# Tuning a minibinder against a DinB-like protein

The starting design is an 84-residue helical minibinder that sits against the C-terminal end of its target, a DinB-like domain-containing protein from Acidobacteriota, and reaches across to a neighboring loop. All structures and binding outcomes here are computed predictions, not measured results.

Target: MEQRDKDRLLSNLKSLPNELEDLLKDLDEQTLRWRPIPNKWSVKEIMCHLRDMEQLAYLARYRRILTEDNPQLANVDQDRIAFESDYINQDANAALKEFKQLRRETIQTLGATPTEVWSRSGTHETDGPLTVEQLVVRQIKGNDLNHLVQMKDIVRLKMPW

Starting design: QDYFDLDDFEDDDEEQRDFLRELLSRLDPSSREELLRFLREQRRRNPGAGSSEALRQAVVEFFYDIDSDNQEAFLDVVEEFRKR

Structure prediction before any mutation:
């Protein structure tokens, strides 16, 4: 990968905290905790999920890949974490603040890492070998974009009647 | 085969009826048929005066069952009715 590619990926990672802040700033608690269907998450629960995945599924994995030789990357049990953490009863804006701090740490860690080192990899329990670059792309396209769209859809789905 | 007609809604549900009529007009033919199937099933489970929550839940479940183009059309209708 070239420096231009690294800079673009870092720029993409920097955009999500601001988009989440803009999305949440005018939402009341009724909207934040509204589950569109009983078995689907509310905006608040997705925000808490993003915070926990930033720490456990991304930042922790980057740190391990950068310090260990091909570490084994266990699956993160999202459902158990959500159940044990009781997301619906947390504060969405506090979760956003924690997410923003963790995302700054992710960006700092990746930004301090020379581009040639982004080819280092770990072995994901389900998906096999993944490089730092592949994990960053996965975080942007699979985690950030998908959850941002999911949260926006929930806000837009809340009907006036 | 069960038949579903929007005019079968109670008169005091006019806003809900208008929403469903507009939504049906914007969906492609297969998604329109799917919405009508969801509404028939909701009516069958709740044969009296339907609660707004039961109808809302059926319509939201339908949203998650259709493709992205029809999802966007759905959301456009919701936004238009929110502005009324």
């Amino acid at each position: 990968m070239e420096q231009r590619d690294k800079d673009r990926l870092l720029s993409n990672l920097k955009s999500l905290p601001n988009e989440l802040e803009d999305l949440l700033k005018d939402l009341d608690e009724q909207t934040l905790r509204w589950r569109p269907i009983p078995n689907k998450w509310s905006v608040k629960e997705i925000m808490c999920h993003l915070r926990d995945m930033e720490q456990l599924a991304y930042l922790a994995r980057y740190r391990r890949i950068l310090t260990e030789d091909n570490p084994q990357l266990a699956n993160v049990d999202q459902d158990r974490i959500a159940f044990e953490s009781d997301y619906i009863n947390q504060d969405a804006n506090a979760a956003l603040k924690e997410f923003k701090q963790l995302r700054r740490e992710t960006i700092q860690t990746l930004g301090a890492t020379p581009t040639e080192v982004w080819s280092r990899s770990g072995t994901h329990e389900t998906d096999g070998p993944l490089t730092v670059e592949q994990l960053v792309v996965r975080q942007i396209k699979g985690n950030d974009l998908n959850h941002l769209v999911q949260m926006k859809d929930i806000v837009r789905l809340k009907m006036p009647w | 085969q069960d038949y579903f007609d929007l005019d079968d809604f109670e008169d005091d549900d006019e806003e809900q009826r208008d929403f469903l009529r507009e939504l049906l007009s914007r969906l492609d033919p297969s998604s329109r048929e799917e919405l009508l199937r969801f509404l028939r099933e909701q009516r069958r489970r709740n044969p009296g005066a339907g609660s707004s929550e039961a109808l809302r839940q059926a319509v939201v479940e339908f949203f998650y069952d259709i493709d992205s183009d029809n999802q966007e059309a759905f959301l456009d209708v919701v936004e238009e009715f929110r502005k009324r």

Helix 1 of the binder meets the target's tail at M159 and W161. Helix 3 spans that tail, the loop around P36 and I37, and the target's last helix at D153 and L157. Helix 4 lies along target residues R156 to M159.

## Y64M, E72Y, L75E, V78W

The first mutant, Y64M with E72Y, L75E and V78W, ranks far worse than the start. In the starting binder, Y64 bridges the target's loop and L157, E72 pairs with R156, L75 rests on R156 and L157, and V78 touches M159. The mutant cannot be placed reliably, so no single swap can be blamed, though a charge facing target L157 looks costly.

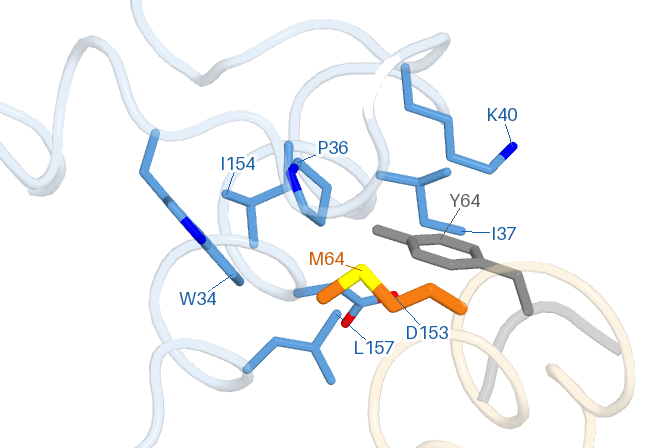
Y64M overlaid on the starting pose near target P36, I37, K40 and L157, with the old side chain gray, the new one orange and the target blue. These views use one predicted model apiece and draw its polar contacts as dashes; a bond that most other predictions lack is treated as absent in the text.

## F19L, Y64S, F81K

Together, F19L, Y64S and F81K are strongly disfavored by the calculation, which finds no convincing pose. Binder F81 only grazes target P160, but F19 covers M159 and W161, and serine cannot span the surface under Y64. Losing those rings plausibly removes too much nonpolar contact.

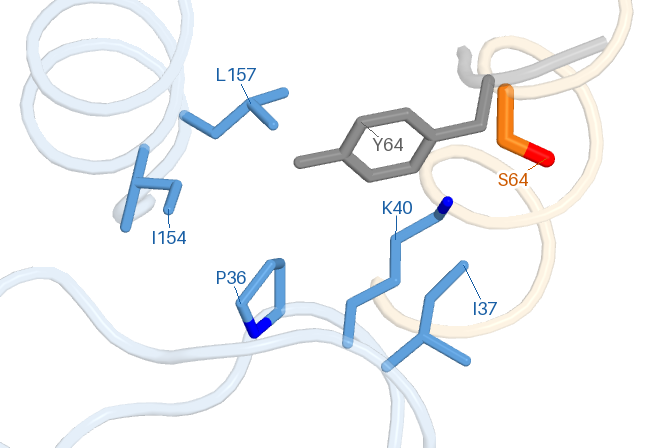
Y64S overlaid on the starting pose, by target P36, I37, K40 and L157.

## E61H, F63P, D76S, F81L

Combining E61H, F63P, D76S and F81L also ranks far worse, with no dependable placement. The swaps alter side chains that meet target I37 (E61), D153 and L157 (F63), and R156 (D76). Proline, lacking a backbone NH, may also distort helix 3.

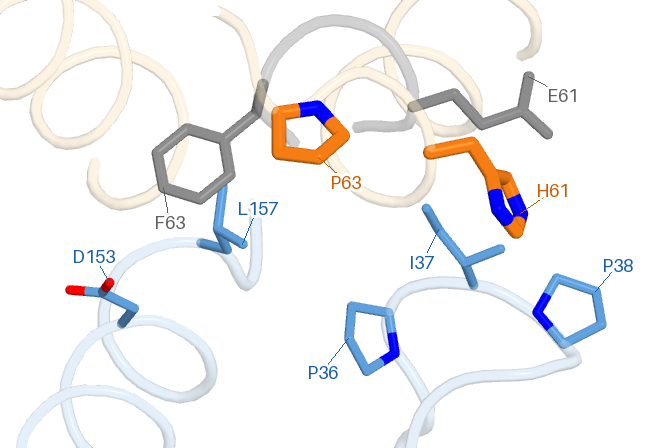
E61H and F63P overlaid on the starting pose, near target I37, D153 and L157.

## E15A, Q16Y, E79W, R82Y

With E15A, Q16Y, E79W and R82Y, the binder ranks worse, so the start remains the working design. A15 loses a faint touch on the tail, Y16 stays against target W161, and W79 and Y82 settle on M159. However, R82's hydrogen bonds to the backbone of target R156 and K158 vanish, and helix 3 loses packing. The added aromatic bulk apparently cannot compensate.

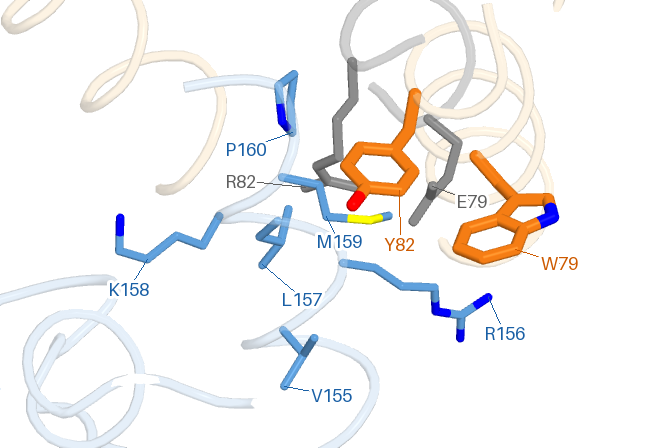
R82Y and E79W beside target V155 through P160.

## V78I, R82K

The pair V78I and R82K ranks better and becomes the working design. Position 78 shifts from target M159 to L157. K82 keeps arginine's backbone hydrogen bonds and adds one to target V155, suggesting that its compact ammonium group suits the carbonyls exposed where the target's helix ends. Nearby, binder L75 gains D153 and E79 leans on R156, while F74 leaves M159. Either swap could be responsible.

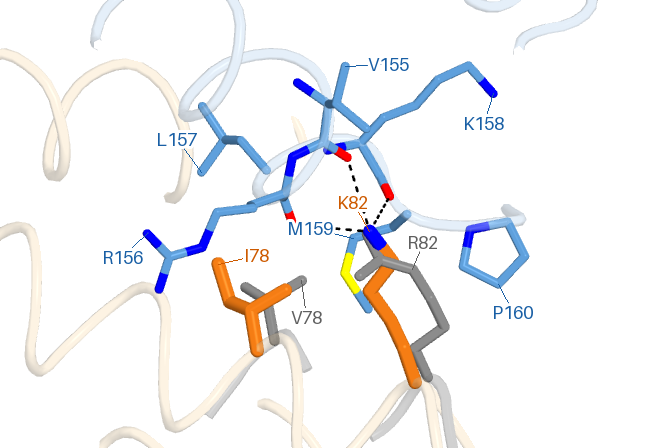
R82K and V78I with target V155 through P160.

## D8E, S30D, R56D, Q57R

Adding D8E, S30D, R56D and Q57R is favored by the calculation, and all are carried forward. Where R56 only brushes target W34 and W161, D56 hydrogen-bonds to W161, and binder F81 now reaches M159. A carboxylate is a good acceptor for an indole NH, which may explain the gain. The other swaps make no lasting target contact here, but cannot be ruled out.

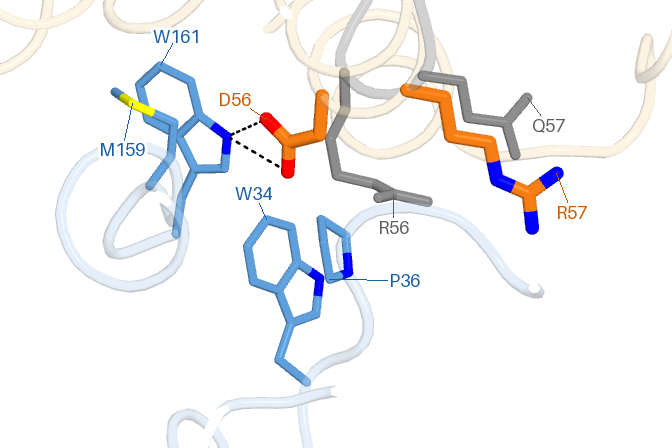
R56D and Q57R near target W34, P36, M159 and W161.

## F63L, Y64P, I78E, F81L

Against this new working design, F63L, Y64P, I78E and F81L rank far worse. The rings covering target L157, the loop and the tail disappear together, a proline enters helix 3, and a charge arrives near M159. Any of these could be why no clear binding mode emerges.

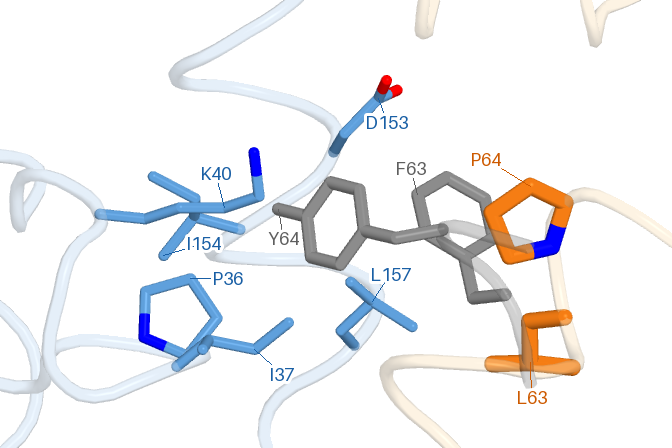
Y64P and F63L overlaid on the earlier pose, by target P36, I37, D153 and L157.

## E61K, L75Y

E61K with L75Y is heavily disfavored, and its placement is uncertain. In the working design, E61 merely skims target I37, whereas L75 nestles against D153, R156 and L157. A larger, more polar tyrosine in that spot is the likelier problem, although the charge reversal may contribute.

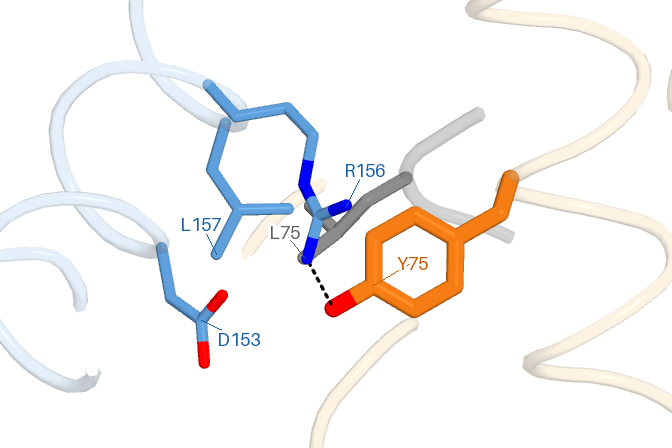
L75Y beside target D153, R156 and L157.

## E72D, L75F

The mutant carrying E72D and L75F ranks worse. F75 keeps leucine's partners, but the shorter D72 loses the salt bridge to target R156. Binder D76 and E79 also let go of that arginine, and F63 leaves D153. New packing by F74 and I78 seems too little to offset the disruption around R156.

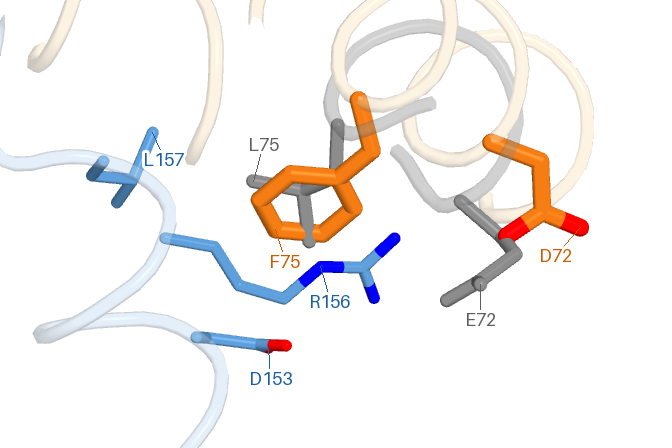
L75F and E72D facing target D153, R156 and L157.

## S25G, R45D, S51N, S52D

Introducing S25G, R45D, S51N and S52D drops the ranking sharply. Of these positions, only S52 touches the target, lightly at W161, and D52 does not. Elsewhere the packing shifts, with binder V60 leaving I37, and F63 and L75 leaving D153. The contacts do not explain so large a fall; effects on the binder's own fold might.

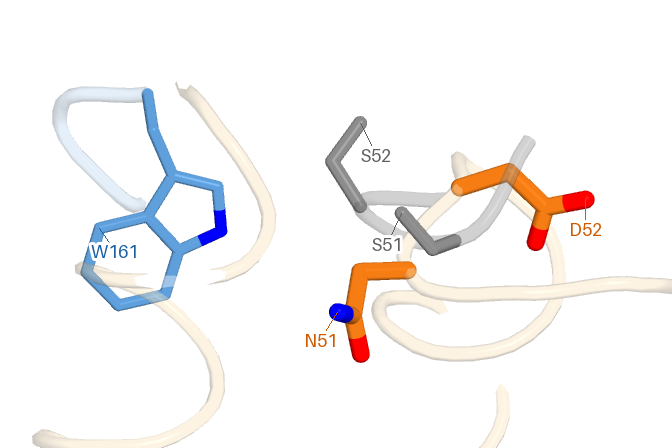
S52D and S51N near target W161.

## S52A, L55F, F63G

S52A, L55F and F63G together rank far worse, leaving no trustworthy pose. S52 and L55 sit at the fringe of target W161, while F63 lies on D153 and L157. Glycine removes that packing and tends to loosen helices, making it the main suspect.

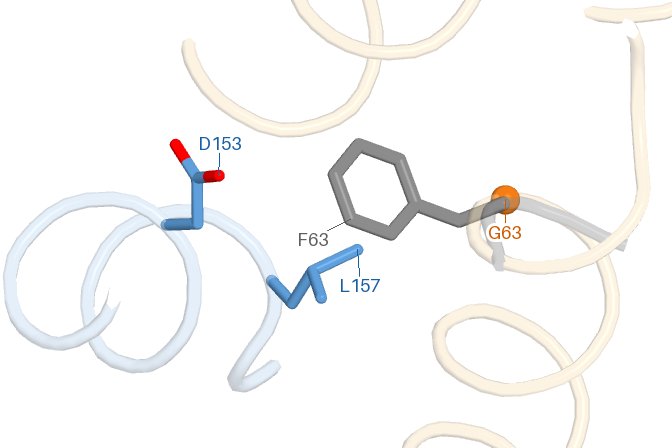
F63G overlaid on the earlier pose, next to target D153 and L157.

## L55Y, K82H

When L55Y is paired with K82H, the calculation strongly disfavors the result. Y55 finds no stable partner on the target. H82 rests on target M159 and P160 but gives up the backbone hydrogen bonds to V155, R156 and K158, and binder F81 slips off M159. As with Y82, a ring seems a poor substitute for a flexible, positively charged donor.

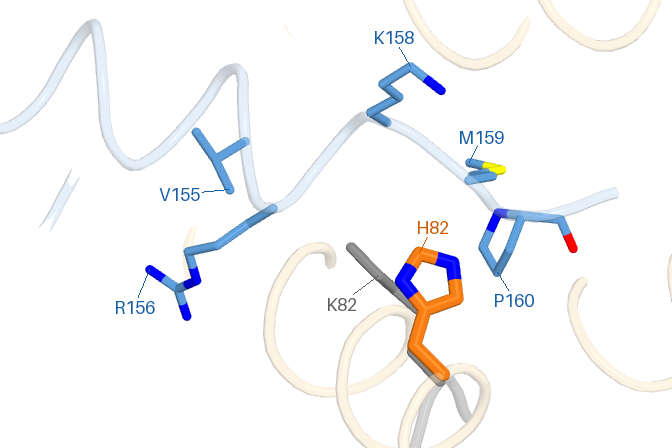
K82H with target V155, R156, K158, M159 and P160.

## V60N, F63Y, E72R, V77A

The set V60N, F63Y, E72R and V77A ranks far worse. New hydrogen bonds do form, from N60 to the backbone of target P36 and from Y63 to D153. But valine's packing on W34, P36 and I37 is gone, and R72 replaces the salt bridge to R156 with a like charge. A77 stays off the interface. The polar gains probably fail to repay those losses.

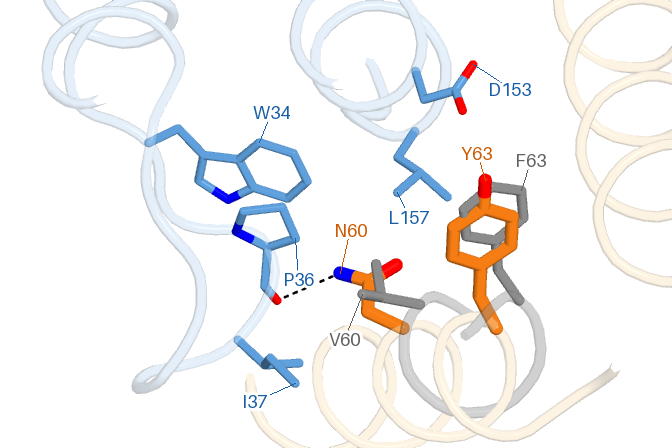
V60N and F63Y near target W34, P36, I37, D153 and L157.

## V60I, E61D, D76F, E79P

V60I, E61D, D76F and E79P give a mutant that ranks far worse and yields no reliable complex. The first two swaps, facing the target's loop, are chemically mild. The others strip acids from beside target R156 and put proline into helix 4, which seems more damaging.

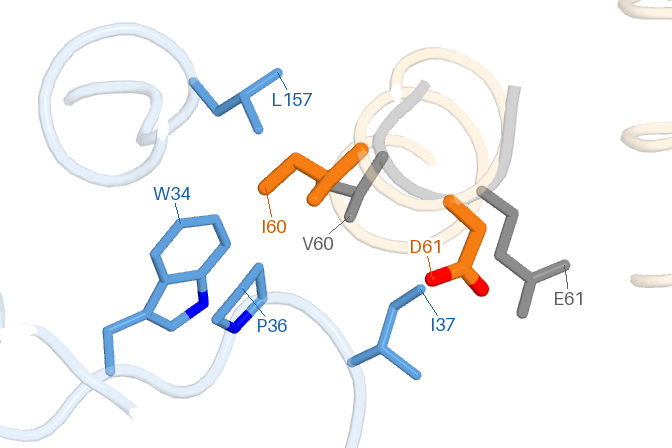
V60I and E61D overlaid on the earlier pose, by target W34, P36 and I37.

## Q1M, F74L, E79D

Q1M, F74L and E79D are favored by the calculation and kept. Positions 1 and 74 have no persistent target contact before or after. Where E79 simply leans on target R156, D79 forms a salt bridge with it. The shorter side chain plausibly places its charge better, though this swap is never tested alone.

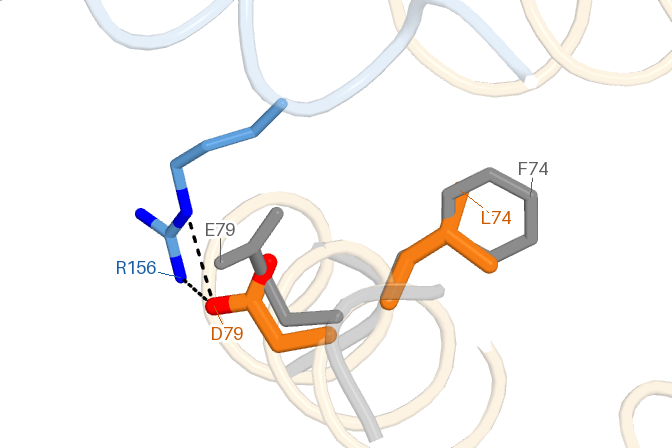
E79D and F74L with target R156.

## The resulting design

That last mutant is the best overall and ranks far better than the start, with a confidently predicted interface. It carries Q1M, D8E, S30D, R56D, Q57R, F74L, V78I, E79D and R82K.

Final design: MDYFDLDEFEDDDEEQRDFLRELLSRLDPDSREELLRFLREQRRRNPGAGSSEALDRAVVEFFYDIDSDNQEALLDVIDEFKKR

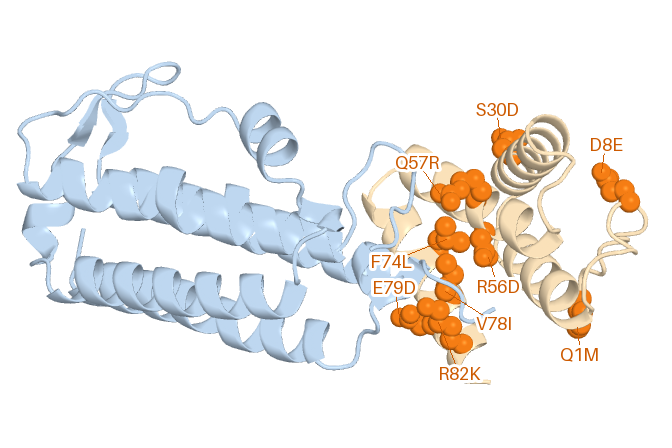
The final complex, with the target pale blue, the binder pale orange and side chains that differ from the start as orange spheres.

## What this target wants

The predictions favor acids around target R156, supplied by binder E72, D76 and D79, and a lysine at 82 donating hydrogen bonds to the backbone of V155, R156 and K158. They also favor nonpolar coverage: binder V60 and Y64 on the target's P36–I37 loop, F63 and L75 over D153 and L157, and F19 and F81 on M159 and W161. In the final model, binder D56 hydrogen-bonds to W161, and R57 reaches the backbone of P36.

Disfavored mutants put proline or glycine into helices, remove the rings at 63 and 64, place rings at 75 or 82, or trade away salt bridges to R156. Because the swaps come in groups, these are patterns rather than isolated effects. The best predicted binding comes from keeping the central nonpolar contacts while adjusting the length and charge of the polar side chains around them.